# Varying a nanobody against an FeS cluster biogenesis protein

The target was an FeS cluster biogenesis domain-containing protein from Bacillaceae, possibly one domain of a longer chain. The site spanned a helix, several beta strands and nearby loops.

Target sequence: MTIKIDQNAFKWFEQEFDTPKPFHIRLYPQYAGFGDKNKGYSLAFSLEAPAIAAEQQEIDGITFFVESNDTWFFDETDVELKLSDISGELFANYIEHN

Starting nanobody, 126 residues: EVQLVESGGGVVQPGGSLRLSCAASGFTFNIGTMYWYRQAAGIERELIASISYSGLMIYVDSVKGRFTISRDNSENTMYLQMNSLRAEDTGLYYCARRVVDLDGDEDDELSYKNYWGQGTLVTVSS

In silico complex, binder last:
Amino acid sequence: MTIKIDQNAFKWFEQEFDTPKPFHIRLYPQYAGFGDKNKGYSLAFSLEAPAIAAEQQEIDGITFFVESNDTWFFDETDVELKLSDISGELFANYIEHN
Amino acid sequence: EVQLVESGGGVVQPGGSLRLSCAASGFTFNIGTMYWYRQAAGIERELIASISYSGLMIYVDSVKGRFTISRDNSENTMYLQMNSLRAEDTGLYYCARRVVDLDGDEDDELSYKNYWGQGTLVTVSS
């Protein structure tokens, strides 16, 4: 799996987490009661350092990563983080592998 | 008119639980990220959790694993389930909505518009 972050989504994360660079953002599954991927699970994000990252993407001082214990949520997909042109909200696109 | 109304605060012992609600009106609630902030005496409001319309969530480290944010888009309501409460969780809890102001014009910076509720008080004390 890979992590892709669109330019406006990246700016959203820069402003949302008010902390000096460099820093790390963990992507992890969390039960939300709704969600497209796994029966009510969705992505959660938090500031924390990697322990055993299975995948990571560094952009301009921010590292986005997934821990090896969390890869079950992504399985055969890549994740793309985008900001909606309509609502201005962060959303995730899950793209199937071939 | 945009209104956000928090409820569910109260007095609870350490280790206890509370569930906060935020009822939203005057928006199309189904579009927009909703936030929980808290404010202890003498400190600025701090973000503690957020949830987007699609269910993407943010938690600050101090509440991760203890608090669960959720939303019911059909009821225009957001919730915060607070477990394992500690004395340092005492404060005034606000719900908020932040929208990117797409009319802000600058491609290099995102502009935001914030809407706030009046707050609900949580006291963690024996």

Numbering is sequential along each chain and follows no antibody scheme. Each step tested a mutation on the best design so far. All structures and outcomes were computed predictions, not measurements.

## Step 1: S54Y

When S54Y was modeled, the complex was probably destabilized. Ser54, in the binder's CDR2 loop, had only grazed target Phe34, Ser42, Leu90 and Phe91. The tyrosine variant could not be placed reliably, so crowding by the ring was only a possible cause. Serine stayed.

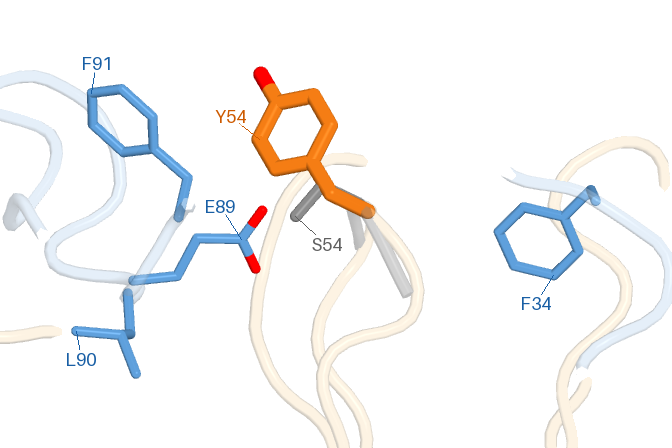
S54Y beside target Phe34, Glu89, Leu90 and Phe91, with the old side chain gray, the new one orange and target residues blue. The close-ups each come from a single predicted structure, whose polar contacts are dashed; a bond that most other predictions lack is treated as absent in the text.

## Step 2: I58L

Introduced into CDR2, I58L tightened predicted binding and was kept. Leucine retained isoleucine's packing against target Trp12, Glu16 and Phe17 but gave up Phe45. Meanwhile, binder Tyr59 gained a hydrogen bond to target Gln30, and binder Leu110 met target Gln15. Moving the side chain's branch away from the backbone may have let its neighbors settle better.

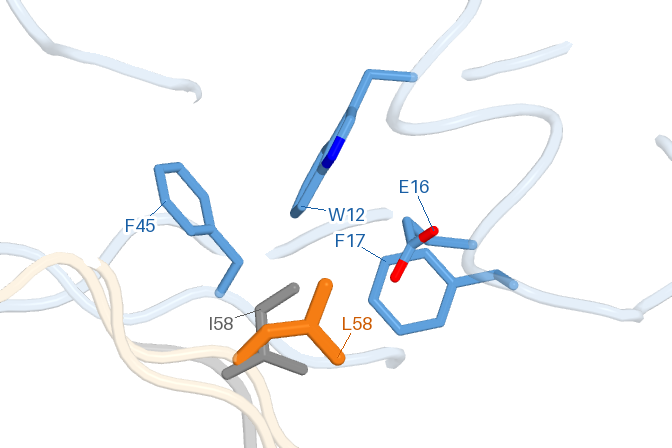
I58L with target Trp12, Glu16, Phe17 and Phe45.

## Step 3: Y59E

The predicted effect of Y59E was much weaker binding. In CDR2, Tyr59 had packed against and hydrogen-bonded to target Gln30 while pairing with the backbone of target Phe45. Glutamate gave no dependable structure, perhaps for lack of the ring's packing, and was dropped.

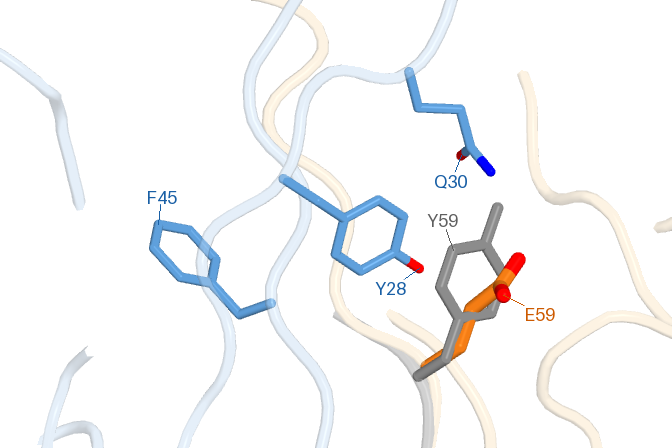
Y59E laid onto the earlier design's pose, with target Tyr28, Gln30 and Phe45.

## Step 4: I31G

The model suggested that I31G left affinity about where it was. Ile31 in CDR1 had only brushed target Ser87 and Glu89, and glycine still brushed the latter. The side chain apparently contributed little, but with nothing gained, it stayed.

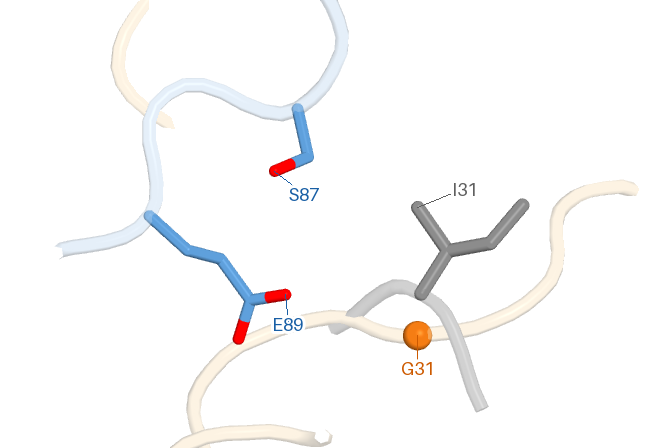
I31G with target Ser87 and Glu89.

## Step 5: L56F

The L56F variant was predicted to lose much of its affinity. Leu56 in CDR2 had nestled among target Leu43, Phe45, Leu90 and Phe91. Phenylalanine yielded no trustworthy complex, suggesting that this hydrophobic patch could not fit a larger, rigid ring. Leucine remained.

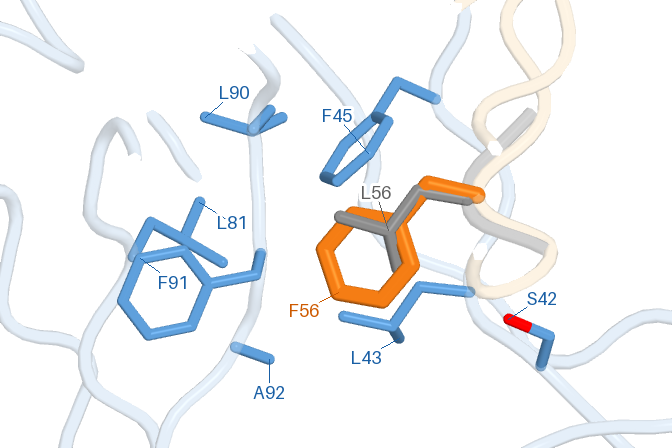
L56F amid target residues including Leu43, Phe45, Leu90 and Phe91.

## Step 6: G55Q

Modeling G55Q gave a less stable complex. Glutamine preserved this CDR2 position's backbone hydrogen bond to target Ser42 and added packing on target Phe34. Among other shifts, however, binder framework residue Arg71 lost its own contact with that ring. The exchange seemed a poor one, and glycine stayed.

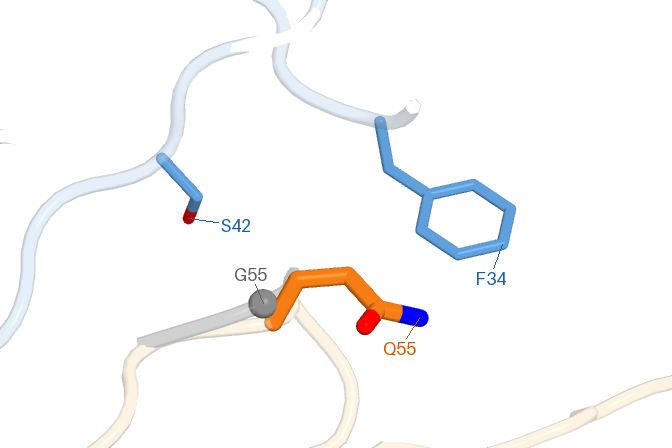
G55Q with target Phe34 and Ser42.

## Step 7: S52F

Built into the best design so far, S52F greatly loosened predicted binding and was discarded. Ser52 in CDR2 had lightly touched target Glu89 and Leu90. The variant's placement was uncertain, but there may have been too little room for a bulky ring.

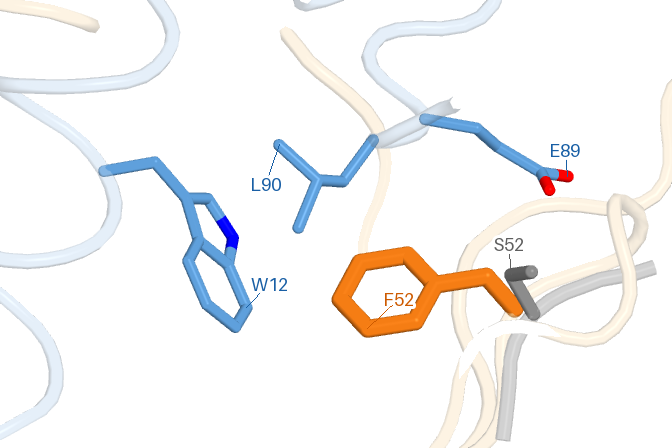
S52F with target Trp12, Glu89 and Leu90.

## Step 8: V100D

With V100D, binding was expected to be about as strong as before. Val100 in CDR3 had rested on target Gly88, whereas aspartate only skimmed Ser87 and Gly88. Binder Leu102 also lost contact with target Asp85. Neither packing contact seemed essential, and valine was retained.

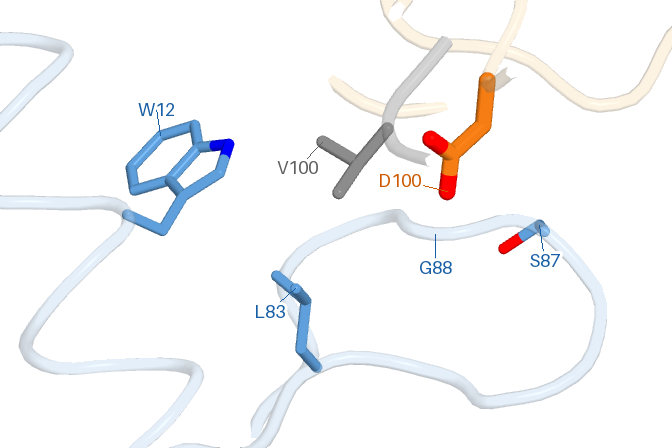
V100D with target Trp12, Leu83, Ser87 and Gly88.

## Step 9: L102E

The model indicated that L102E raised affinity, so it was carried forward. Leu102 in CDR3 had lain against target Asp85 and Gly88, while glutamate made no lasting contact. Binder Tyr112 gained a hydrogen bond to the backbone of target Gly88, but binder Val100 left that glycine and binder Leu110 left target Lys11 and Trp12. A charged side chain that favors water may have rearranged the loop, though these mixed changes did not clearly explain the gain.

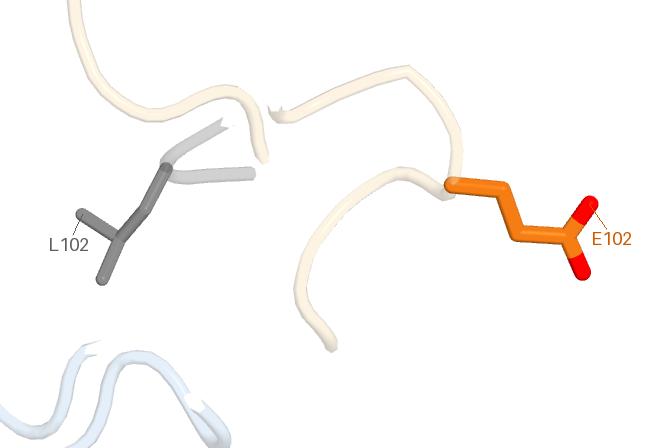
L102E, with the old binder laid onto the new pose and no target residue near enough to draw.

## Step 10: G55R

The G55R variant was predicted to lose affinity and was set aside. Like glutamine, arginine kept the backbone bond to target Ser42 and leaned on target Phe34, while binder Arg71 lost that contact. The shared pattern pointed to added bulk more than charge.

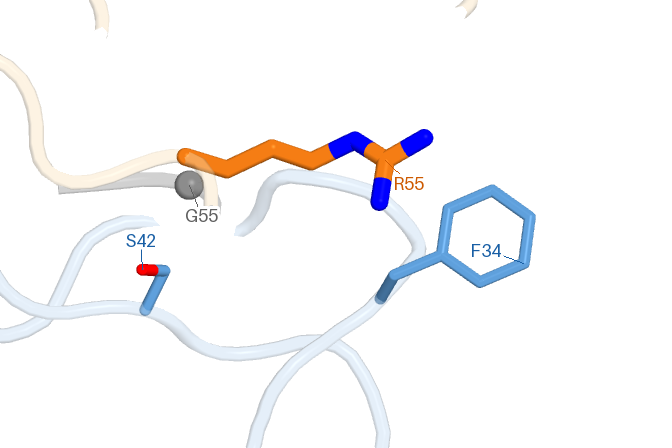
G55R with target Phe34 and Ser42.

## Step 11: E109P

When E109P was modeled, the complex was stabilized, and the mutation was kept. Glu109 in CDR3 had scarcely reached target Gln15, whereas proline sat against target Leu83. Binder Leu110 regained target Lys11 and Trp12, and binder Leu56 added target Ala92. Proline offers a nonpolar surface and restricts the backbone, either of which could have helped seat the loop.

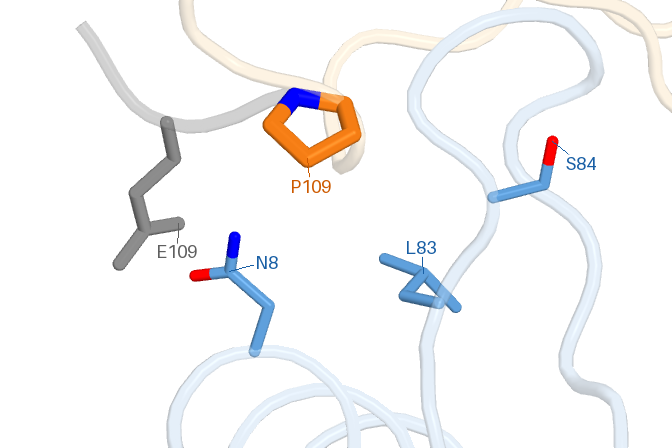
E109P, with the old binder laid onto the new pose, near target Asn8, Leu83 and Ser84.

## Step 12: L110Q

Placed in CDR3, L110Q sharply loosened predicted binding. Leucine had packed against target Lys11, Trp12 and Leu83, but glutamine found no stable partner, and binder Tyr112 lost its hold on target Gly88. The leucine was retained, apparently a hydrophobic anchor that a polar amide could not replace.

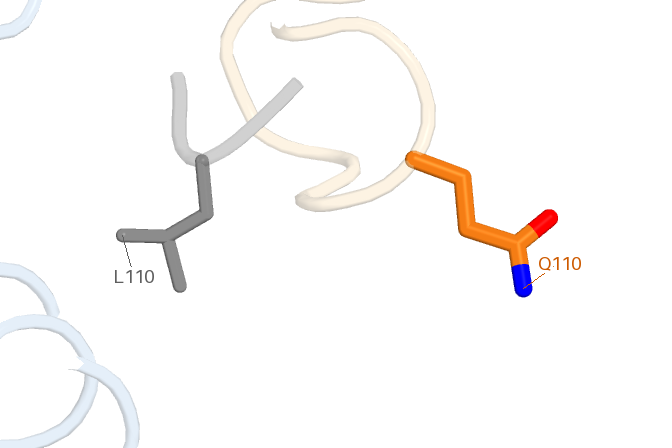
L110Q, with the old binder laid onto the new pose and no target residue near enough to draw.

## Step 13: M57F

The computed effect of M57F was far weaker binding, so methionine stayed. Phenylalanine kept this CDR2 position's packing on target Gln30, Ser42 and Ala44 and its backbone bonds to Leu43 and Phe45, even adding target Ala32. Yet binder Leu56, Leu58 and Arg71 lost target Ala92, Glu16 and Phe34, respectively, and binder Asp61 neared the like-charged target Glu48. Accommodating the ring seemingly disturbed the surrounding interface.

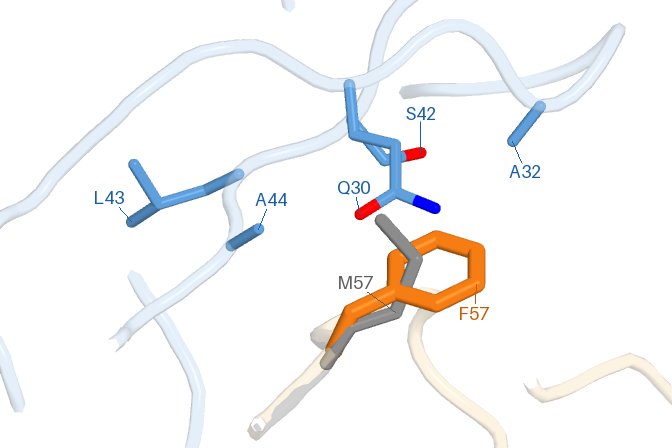
M57F with target Gln30, Ala32, Ser42, Leu43 and Ala44.

## Step 14: V100L

The model put affinity far lower with V100L, which was dropped. Val100 by then rested on target Ser87. Leucine held no steady contact, and binder Leu110 came away from target Lys11 and Trp12. Since aspartate had been tolerated here, albeit in an earlier design, disruption of CDR3 seemed a likelier cause than loss of valine's own contact.

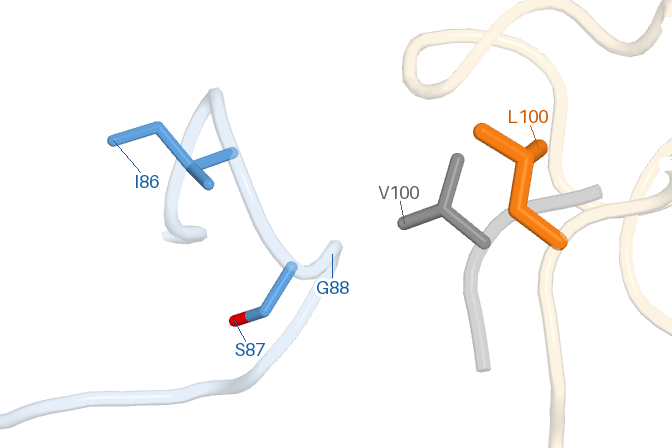
V100L with target Ile86, Ser87 and Gly88.

## Step 15: Y59K

The Y59K variant was predicted to suffer a large loss of affinity. Lysine kept the hydrogen bond to target Gln30 and the backbone pairing with target Phe45, but lacked tyrosine's packing on Gln30. With both charges faring badly here, the aromatic ring looked important, and tyrosine remained.

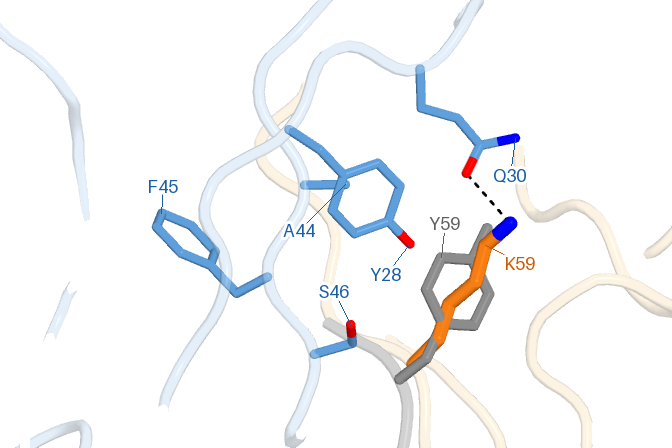
Y59K with target Tyr28, Gln30, Ala44, Phe45 and Ser46.

## Step 16: M57Y

When M57Y was modeled, the complex was strongly destabilized, and methionine again stayed. Tyrosine preserved the backbone pairing but traded target Gln30 for Ala32. As with phenylalanine, binder Leu58 and Arg71 lost contacts and binder Asp61 approached target Glu48. Binder Gly55 also lost its bond to target Ser42. Methionine's slim, flexible chain apparently fit better than either ring.

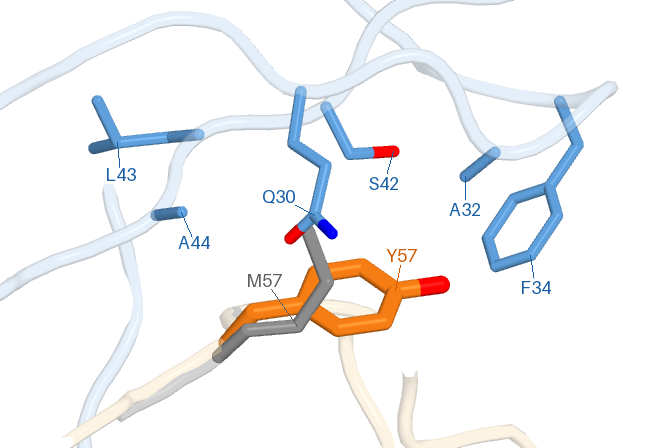
M57Y with target Gln30, Ala32, Phe34, Ser42, Leu43 and Ala44.

## The best design: I58L + L102E + E109P

The top-ranked variant carried I58L + L102E + E109P. It was predicted to bind far better than the start, with a confidently modeled interface.

Final sequence: EVQLVESGGGVVQPGGSLRLSCAASGFTFNIGTMYWYRQAAGIERELIASISYSGLMLYVDSVKGRFTISRDNSENTMYLQMNSLRAEDTGLYYCARRVVDEDGDEDDPLSYKNYWGQGTLVTVSS

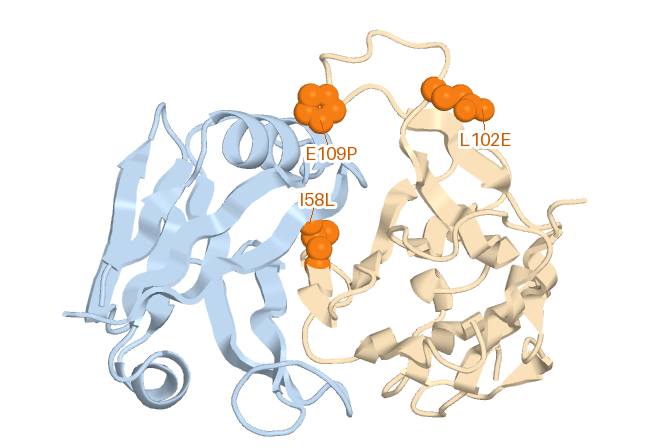
The whole final complex, with the target pale blue, the binder pale orange and side chains that differ from the start as orange spheres.

## What this target wants from a binder

The predictions favored a CDR2 that paired with the target's strand, through backbone bonds from binder Met57 and Tyr59 to target Leu43 and Phe45. Along this stretch they preferred leucines at binder positions 56 and 58 for hydrophobic packing, flexible methionine at 57 and tyrosine at 59. Small residues suited 52, 55 and probably 54.

In CDR3, they favored Pro109 and a hydrophobic Leu110 near target Leu83, with glutamate over leucine at 102. Polar contacts completed the modeled interface, though their binder residues were never varied: Thr33 and Tyr112 hydrogen-bonded to target Glu89 and Gly88, and binder Lys64 and Arg98 formed salt bridges with target Glu48 and Glu16.

The predictions argued against aromatic rings at binder positions 52, 56 and 57, long side chains at 55, charge at 59, leucine at 100 and a polar amide at 110. A new contact could be a poor bargain when it unsettled the contacts around it.